Client: The target is the methylated-DNA-[protein]-cysteine S-methyltransferase DNA binding domain-containing protein from Alphaproteobacteria, possibly one domain of it.
Target sequence: MTISDNEWHIRAEMALAVAMKNRTLITYADLAEAAAIPTPHRINKLSGWLESTMDDDHAQSMPLRAAWVISRARGGLPAPGFFIKCKELGLYDGATEGAAATAFHLNLLA
Starting binder, a 67-residue minibinder: SAEIRRRLRELARERDPSRAFLDYLKAQDLEEIARILRVARAMAETADPEDRRKLREFIYIATDFLY

Folding the sequences together gives this model.
Amino acid sequence: MTISDNEWHIRAEMALAVAMKNRTLITYADLAEAAAIPTPHRINKLSGWLESTMDDDHAQSMPLRAAWVISRARGGLPAPGFFIKCKELGLYDGATEGAAATAFHLNLLA
Amino acid sequence: SAEIRRRLRELARERDPSRAFLDYLKAQDLEEIARILRVARAMAETADPEDRRKLREFIYIATDFLY
Repeated sequence: MTISDNEWHIRAEMALAVAMKNRTLITYADLAEAAAIPTPHRINKLSGWLESTMDDDHAQSMPLRAAWVISRARGGLPAPGFFIKCKELGLYDGATEGAAATAFHLNLLA
Repeated sequence: SAEIRRRLRELARERDPSRAFLDYLKAQDLEEIARILRVARAMAETADPEDRRKLREFIYIATDFLY
């Protein structure tokens, strides 16, 4: 982690905490903008960080912060990478979209 | 996986690595892409600067499939 990475990581944590406190879903693009992630490749940088938060949250038996971040194109669902990461963690064994994914996602937000 | 690392090194040496990366990823399902991406990220952490640059390009392309 570089010094510049530390700065936007803190901003991302703060922005995500505000969204969670307000119980508001936030898109990947909007979170990247709120965190002022340096261009180029903001979504790649953000997705890597989000997956690291999933490791940390799961290891500490905490709710997955990343569940609050959604894909603009998927009608309020997280990106496929989120569900695949959940499968790797042993939390979910379904498809990345559809009724099962929607139900799983809603339970994570409760 | 040793096989994924070998394939990525081979693809990075092709005449057009970006095209080779894309063609390779198009042949995989999303779970495989996620696994390959994890390996590529690990390789990039210890790679020399030239190899790291190519691996980062692969990582960017692969991320578009997942996010």
Structures and outcomes alike are a prediction model's reading of the interface, not laboratory findings. Taking the starting design as the reference, if we swap in the Y60F + L66V mutant, does the binder hold onto the target any differently?

Consultant: Yes, it is predicted to lose hold, by a wide margin, so the reference stays. In the reference, the binder's Tyr60, on helix 4, packs against the target's His41 and Asn44. Leu66, near the end of the same helix, packs on the target's Gly81 and shares a backbone-to-backbone hydrogen bond with it. The model can't place the mutant reliably, so its new contacts are unknown. Valine is smaller than leucine and may cover Gly81 less well, but the pair doesn't show which mutation matters more.

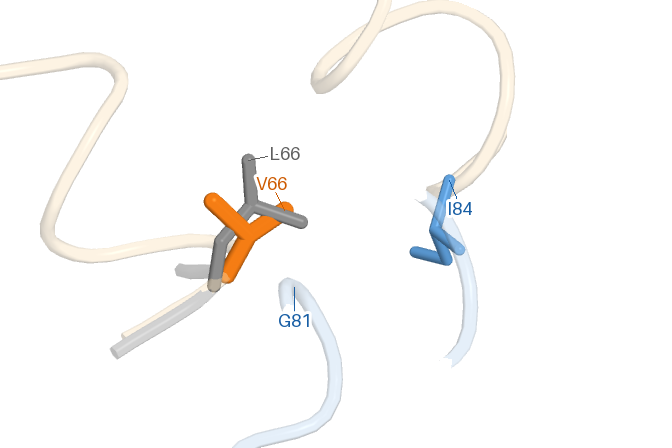
Close-up of L66V, with the old side chain in gray, the new one in orange and the target's Gly81 and Ile84 in blue. Here and below, any dashes link polar atoms that lie close in one sampled model; a bond that most other predictions lack is treated as absent in the text.

Client: Which better describes the L30V + L66Q mutant: a stronger binder than the reference, or a weaker one?

Consultant: A weaker one, by a large predicted margin, and the reference is unchanged. Leu30, on the binder's helix 3, packs on the target's Pro80, while Leu66 sits at Gly81 as before. Again the model finds no placement it trusts for the mutant. Both mutations trim or replace a greasy side chain: valine is smaller, and glutamine is polar. Either could plausibly weaken the nonpolar packing, and the two can't be separated here.

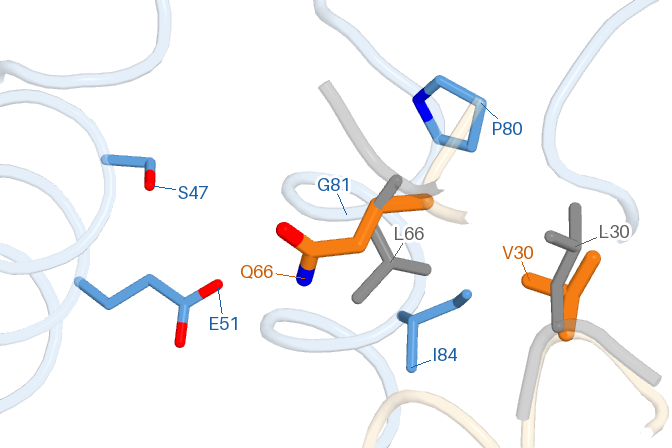
L30V and L66Q laid onto the earlier design's pose, near the target's Ser47, Glu51, Pro80, Gly81 and Ile84.

Client: If it isn't too much trouble, could you let me know whether L66V + Y67K is likely to hurt the interaction with the target?

Consultant: Yes, it likely hurts it, and badly, so neither mutation is kept. Besides Leu66 at Gly81, this mutant alters Tyr67, in the loop after helix 4. That tyrosine packs on the target's Tyr28, Ser47, Ala79 and Gly81 and hydrogen-bonds to Glu51. Where the new side chains settle is uncertain. Lysine could in principle pair with Glu51 through its charge, but it has no aromatic ring to fill the same pocket, which may be the greater cost. L66V comes along too, so the blame stays shared.

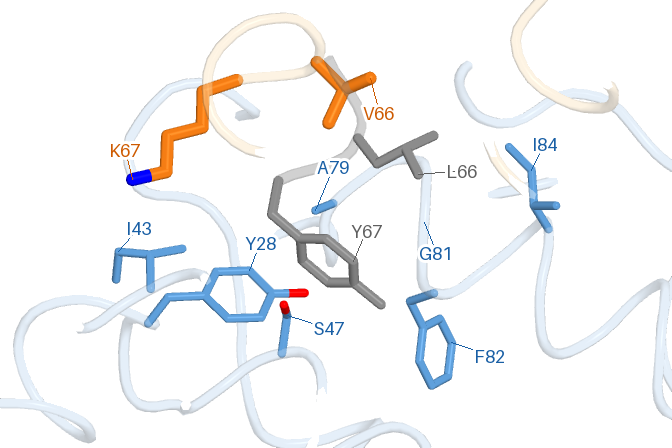
L66V and Y67K laid onto the earlier design's pose, near the target's Tyr28, Ile43, Ser47, Ala79, Gly81, Phe82 and Ile84.

Client: Predict the consequence of E31D + L66A for target engagement.

Consultant: Probably much weaker engagement; the reference carries on as it was. Glu31, on the binder's helix 3, packs on the target's Lys87 and forms a salt bridge with it. Aspartate keeps the negative charge but is shorter, so it may not reach Lys87 as well. Alanine, at position 66, offers far less surface to Gly81 than leucine does. The mutant's pose is too uncertain to check either idea or to divide the loss.

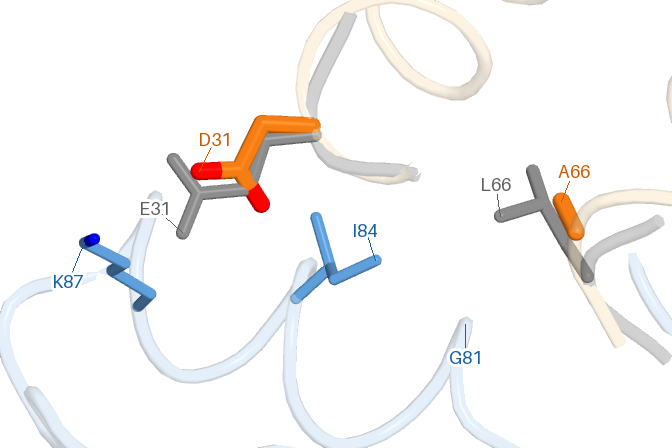
E31D and L66A laid onto the earlier design's pose, near the target's Gly81, Ile84 and Lys87.

Client: Identify the impact of Y60R on the binding strength of this binder.

Consultant: Predicted binding strength decreases, plainly though not drastically, and Tyr60 stays. This single mutation can be read more directly. Tyr60 packs on the target's His41 and Asn44; Arg60 still packs on His41 but no longer on Asn44. Elsewhere, the binder's Glu31 picks up packing on the target's Ile84, which evidently doesn't compensate. A likely reason is that a flexible, charged chain is a poor substitute for a broad aromatic ring here.

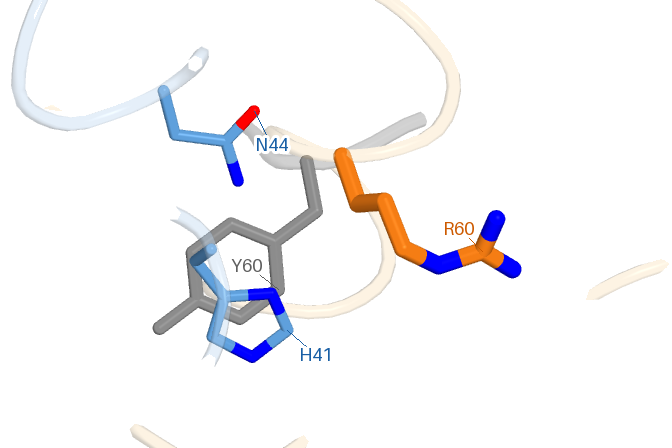
Close-up of Y60R beside the target's His41 and Asn44.

Client: Would the L30Y + Y67T mutant bind the target better or worse than the reference?

Consultant: Much worse than the reference, according to the prediction, so both original residues remain. Leu30 packs on the target's Pro80, and Tyr67 fills the site formed by Tyr28, Ser47, Ala79 and Gly81 while hydrogen-bonding to Glu51. The mutant has no dependable pose, so we can't say what replaces those contacts. Threonine is small and lacks a ring, which probably leaves much of the Tyr67 site empty. Whether the bulkier tyrosine at position 30 does harm of its own is unresolved.

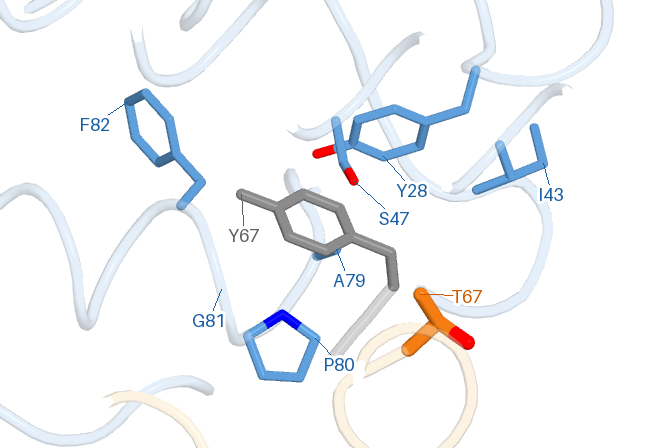
Y67T laid onto the earlier design's pose, near the target's Tyr28, Ile43, Ser47, Ala79, Pro80, Gly81 and Phe82.

Client: If we swap in the E31A mutant, does the binder hold onto the target any differently?

Consultant: Yes, it is expected to lose hold, by a clear but not extreme amount, and Glu31 is retained. The mutation removes both the packing on the target's Lys87 and the salt bridge with it. Ala31 only brushes the target's Ile84, though the neighboring Leu30 now packs on that isoleucine as well. Losing the negative charge opposite Lys87 is the most likely cause.

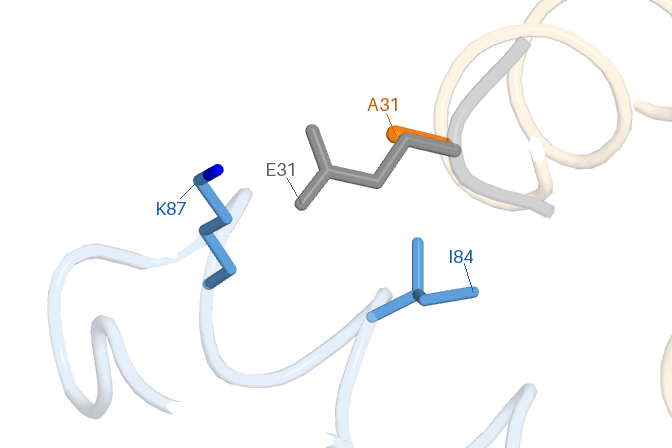
Close-up of E31A, with the target's Ile84 and Lys87.

Client: Which better describes the A2D + S18E mutant: a stronger binder than the reference, or a weaker one?

Consultant: A stronger binder, by a plain predicted margin. Both mutations are carried forward, and this mutant becomes the reference. Ala2 is on helix 1 and Ser18 on helix 2, and neither position has a steady target contact before or after the change. The one new contact is elsewhere: the binder's Arg38, on helix 3, forms a salt bridge with the target's Glu51. Nothing in the contacts explains how two distant acidic residues would bring that about, or which of them matters.

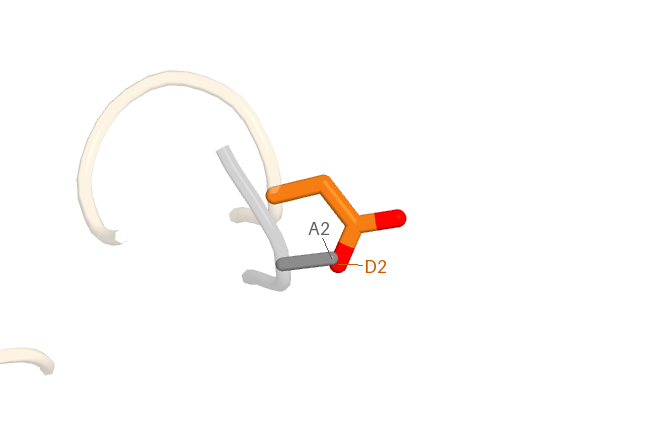
Close-up of A2D, where no target residue is close enough to be drawn.

Client: If it isn't too much trouble, could you let me know whether L22G + E31A is likely to hurt the interaction with the target?

Consultant: Yes, it likely hurts it severely, so the reference holds. Leu22, on the binder's helix 2, has no steady target contact, and neither does Gly22. At position 31, the packing and salt bridge with the target's Lys87 vanish again, leaving alanine grazing Ile84. E31A alone carried a milder predicted penalty, although against the earlier reference. L22G may therefore add damage of its own, perhaps because glycine makes a helix more flexible.

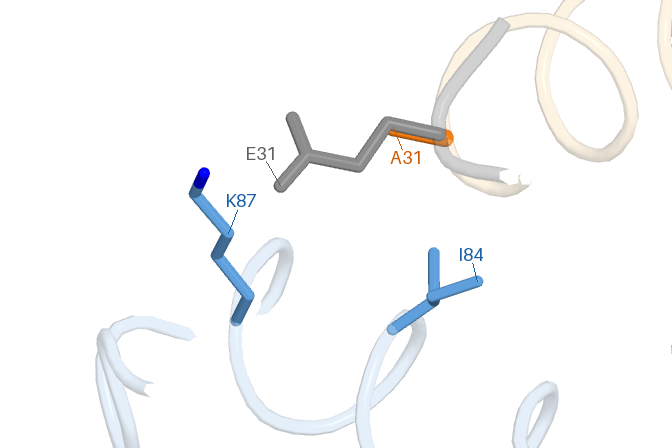
Close-up of E31A in the paired mutant, with the target's Ile84 and Lys87.

Client: Predict the consequence of R41Q for target engagement.

Consultant: Probably much weaker engagement, and Arg41 stays. In the current reference this helix 3 residue forms a salt bridge with the target's Glu51. Gln41 makes no steady contact with the target at all. Glutamine is polar but uncharged, so the loss of charge attraction to Glu51 is a reasonable explanation.

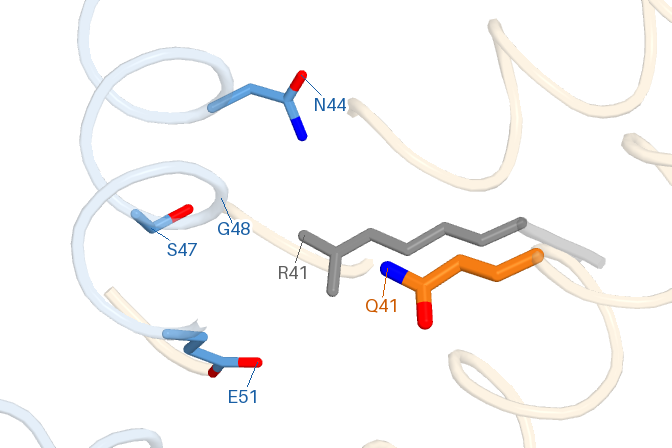
Close-up of R41Q, with the target's Asn44, Ser47, Gly48 and Glu51.

Client: Identify the impact of I59H + T63D on the binding strength of this binder.

Consultant: Predicted binding strength decreases greatly; neither mutation is kept. Both positions are on helix 4. Ile59 merely skims the target's Asn44, whereas His59 hydrogen-bonds to it, including through its own backbone. Thr63 packs on Asn44 and hydrogen-bonds to it; Asp63 keeps the packing but hydrogen-bonds to the target's Ser47 instead. The binder's Arg41 also gains a hydrogen bond to Ser47, while Leu30 loses its packing on Pro80. That lost nonpolar contact may contribute, but the contacts don't fully account for so large a drop.

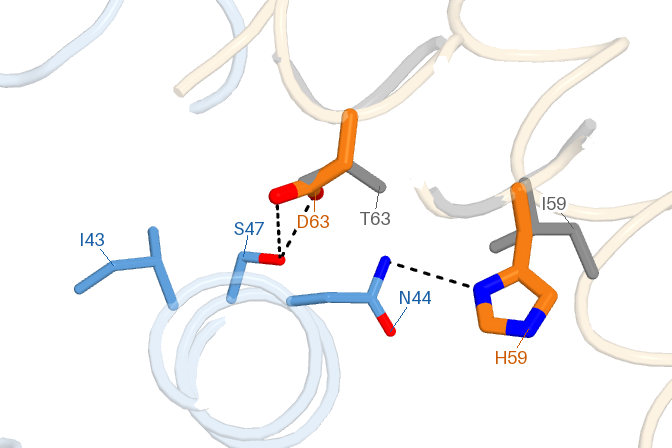
Close-up of I59H and T63D, with the target's Ile43, Asn44 and Ser47.

Client: Would the L30D + I59Q mutant bind the target better or worse than the reference?

Consultant: Worse than the reference, with a large predicted loss, so the reference is untouched. Leu30 packs firmly on the target's Pro80; Asp30 only grazes Pro80 and Ile84. Position 59 has a marginal contact with Asn44 both before and after. Two gains, the binder's Arg41 hydrogen-bonding to Ser47 and its Thr63 packing on Ile43, don't rescue the mutant. A charged side chain is probably a poor match for nonpolar Pro80 and Ile84, though I59Q can't be cleared of a part.

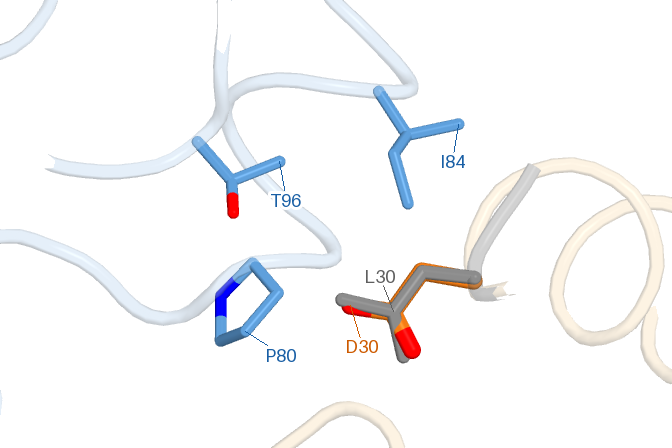
Close-up of L30D, with the target's Pro80, Ile84 and Thr96.

Client: If we swap in the E31P mutant, does the binder hold onto the target any differently?

Consultant: Yes, the model expects it to lose hold, clearly but not hugely, and Glu31 is kept. The packing and salt bridge with the target's Lys87 disappear, and Pro31 has only a slight touch on Ile84. The binder's Arg38 also loses its salt bridge with Glu51. As with alanine at this position, the missing negative charge is the likeliest common cause.

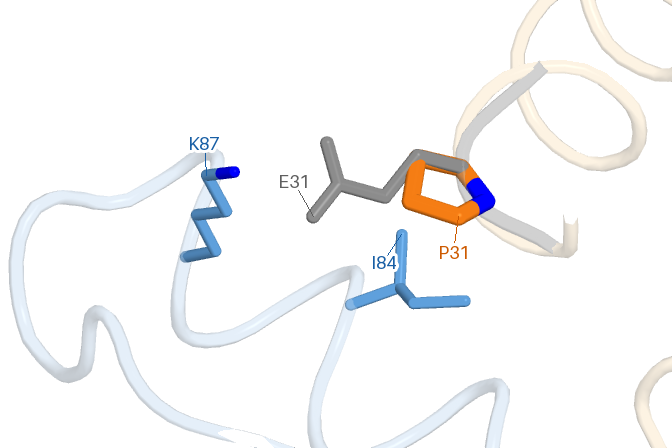
Close-up of E31P, with the target's Ile84 and Lys87.

Client: Which better describes the L37R mutant: a stronger binder than the reference, or a weaker one?

Consultant: A stronger binder, by a plain predicted margin, so L37R is carried forward in the new reference, alongside A2D and S18E. Leu37, on helix 3, has no steady target contact. Arg37 hydrogen-bonds to the target's Ser47 and forms a salt bridge with Glu51. Arg38 gives up its own salt bridge with Glu51, so the gain involves some exchange. A positive charge likely suits this spot because it faces an acidic residue.

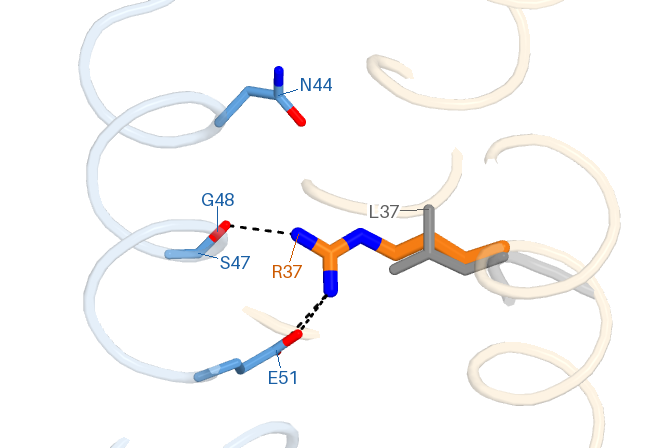
Close-up of L37R, with the target's Asn44, Ser47, Gly48 and Glu51.

Client: If it isn't too much trouble, could you let me know whether T63M is likely to hurt the interaction with the target?

Consultant: Yes, it likely hurts it a great deal, and Thr63 remains. Met63 still packs on the target's Asn44, but the hydrogen bond Thr63 makes to that residue is gone. Methionine's side chain is nonpolar and can't replace it, which is the probable reason.

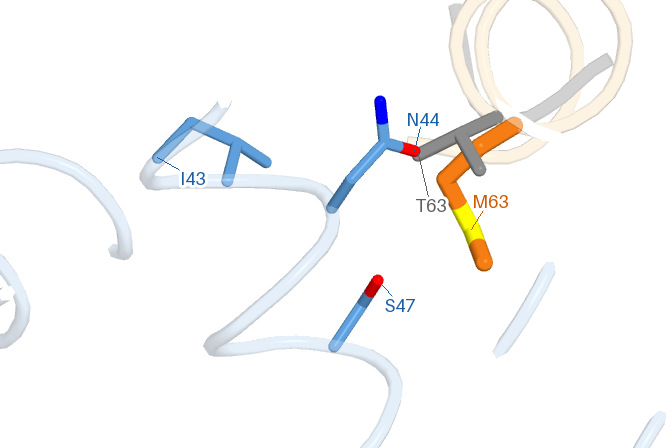
Close-up of T63M, with the target's Ile43, Asn44 and Ser47.

Client: Predict the consequence of Y60L + T63Q for target engagement.

Consultant: Probably far weaker engagement, so neither mutation is adopted. Leu60 still packs on the target's His41 and Asn44, as Tyr60 does. Gln63 packs on Asn44 but lacks threonine's hydrogen bond to it. That lost bond is the visible difference and may drive the result, though losing the aromatic ring at position 60 could matter too.

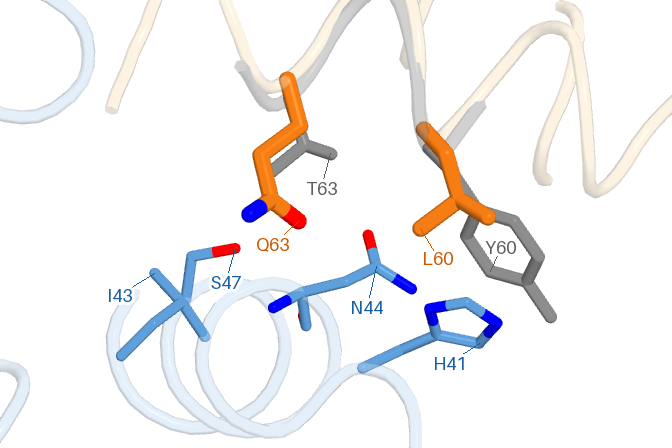
Close-up of Y60L and T63Q, with the target's His41, Ile43, Asn44 and Ser47.

Client: Identify the impact of I59V + L66D on the binding strength of this binder.

Consultant: Predicted binding strength decreases sharply, and the reference stays. Ile59 has only a marginal contact with the target's Asn44, while Leu66 shares its backbone hydrogen bond with Gly81. The model gives no trustworthy placement for the mutant. Aspartate brings a charge where leucine was nonpolar, a likely problem, but the pairing leaves that unproven.

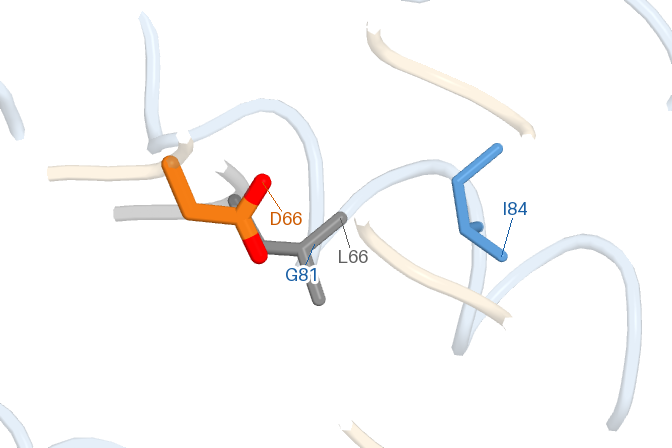
Close-up of L66D, with the target's Gly81 and Ile84.

Client: Would the R37Q + R41I mutant bind the target better or worse than the reference?

Consultant: Worse than the reference, by a wide predicted margin, so both arginines stay. Arg37 hydrogen-bonds to the target's Ser47 and pairs with Glu51, and Arg41 also forms a salt bridge with Glu51. The mutant's own contacts can't be read with confidence. Both mutations remove a positive charge facing Glu51, which probably explains much of the loss, without showing how it divides.

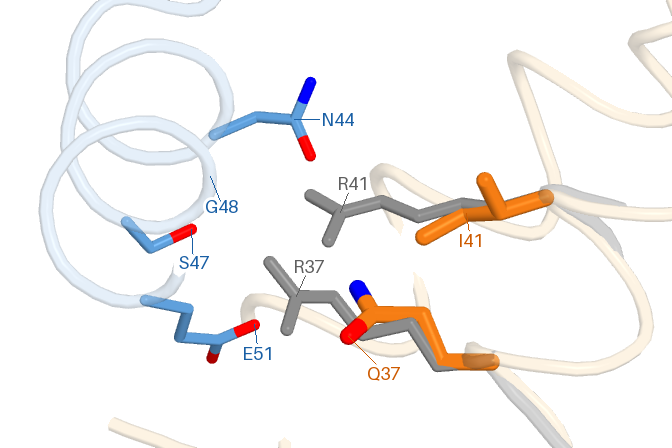
R37Q and R41I laid onto the earlier design's pose, near the target's Asn44, Ser47, Gly48 and Glu51.

Client: Which design is the overall best, then?

Consultant: The starting design plus A2D + S18E + L37R, predicted to bind far better than the start.
Final binder sequence: SDEIRRRLRELARERDPERAFLDYLKAQDLEEIARIRRVARAMAETADPEDRRKLREFIYIATDFLY

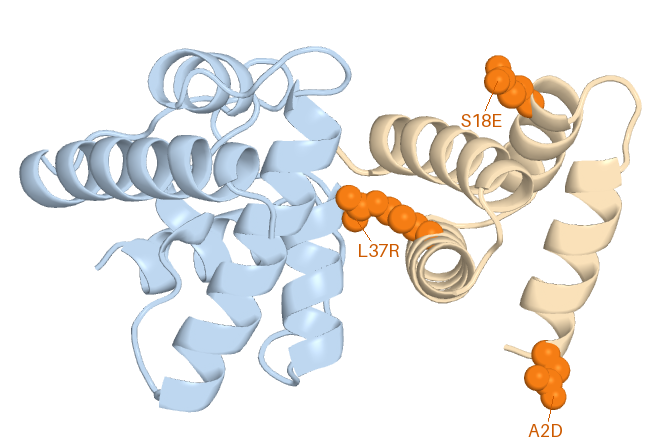
The whole final complex, with the target in pale blue, the binder in pale orange and the side chains that differ from the start as orange spheres.

Client: What does this target want from a binder?

Consultant: The predictions favor positive charge facing the target's Glu51: arginine at binder positions 37 and 41, with L37R and R41Q giving the clearest single-mutation evidence. They favor glutamate at 31 opposite Lys87, since alanine and proline each do worse alone. Threonine at 63 looks valuable for its hydrogen bond to Asn44; methionine alone is much worse, and the aspartate and glutamine mutants also lack that bond.

Tyrosine is favored at 60, beside His41 and Asn44, most directly over arginine. Leucine at 30 against Pro80, leucine at 66 against Gly81 and tyrosine at 67 among Tyr28, Ser47, Ala79 and Gly81 also look worth keeping, but more tentatively: every replacement there was tested with a partner mutation.

So avoid neutralizing the charges that face Glu51 or Lys87, losing the Asn44 hydrogen bond, or putting polar or charged groups on the leucine contacts. The benefit of A2D + S18E suggests that residues away from the interface can matter too, for reasons the contacts don't reveal.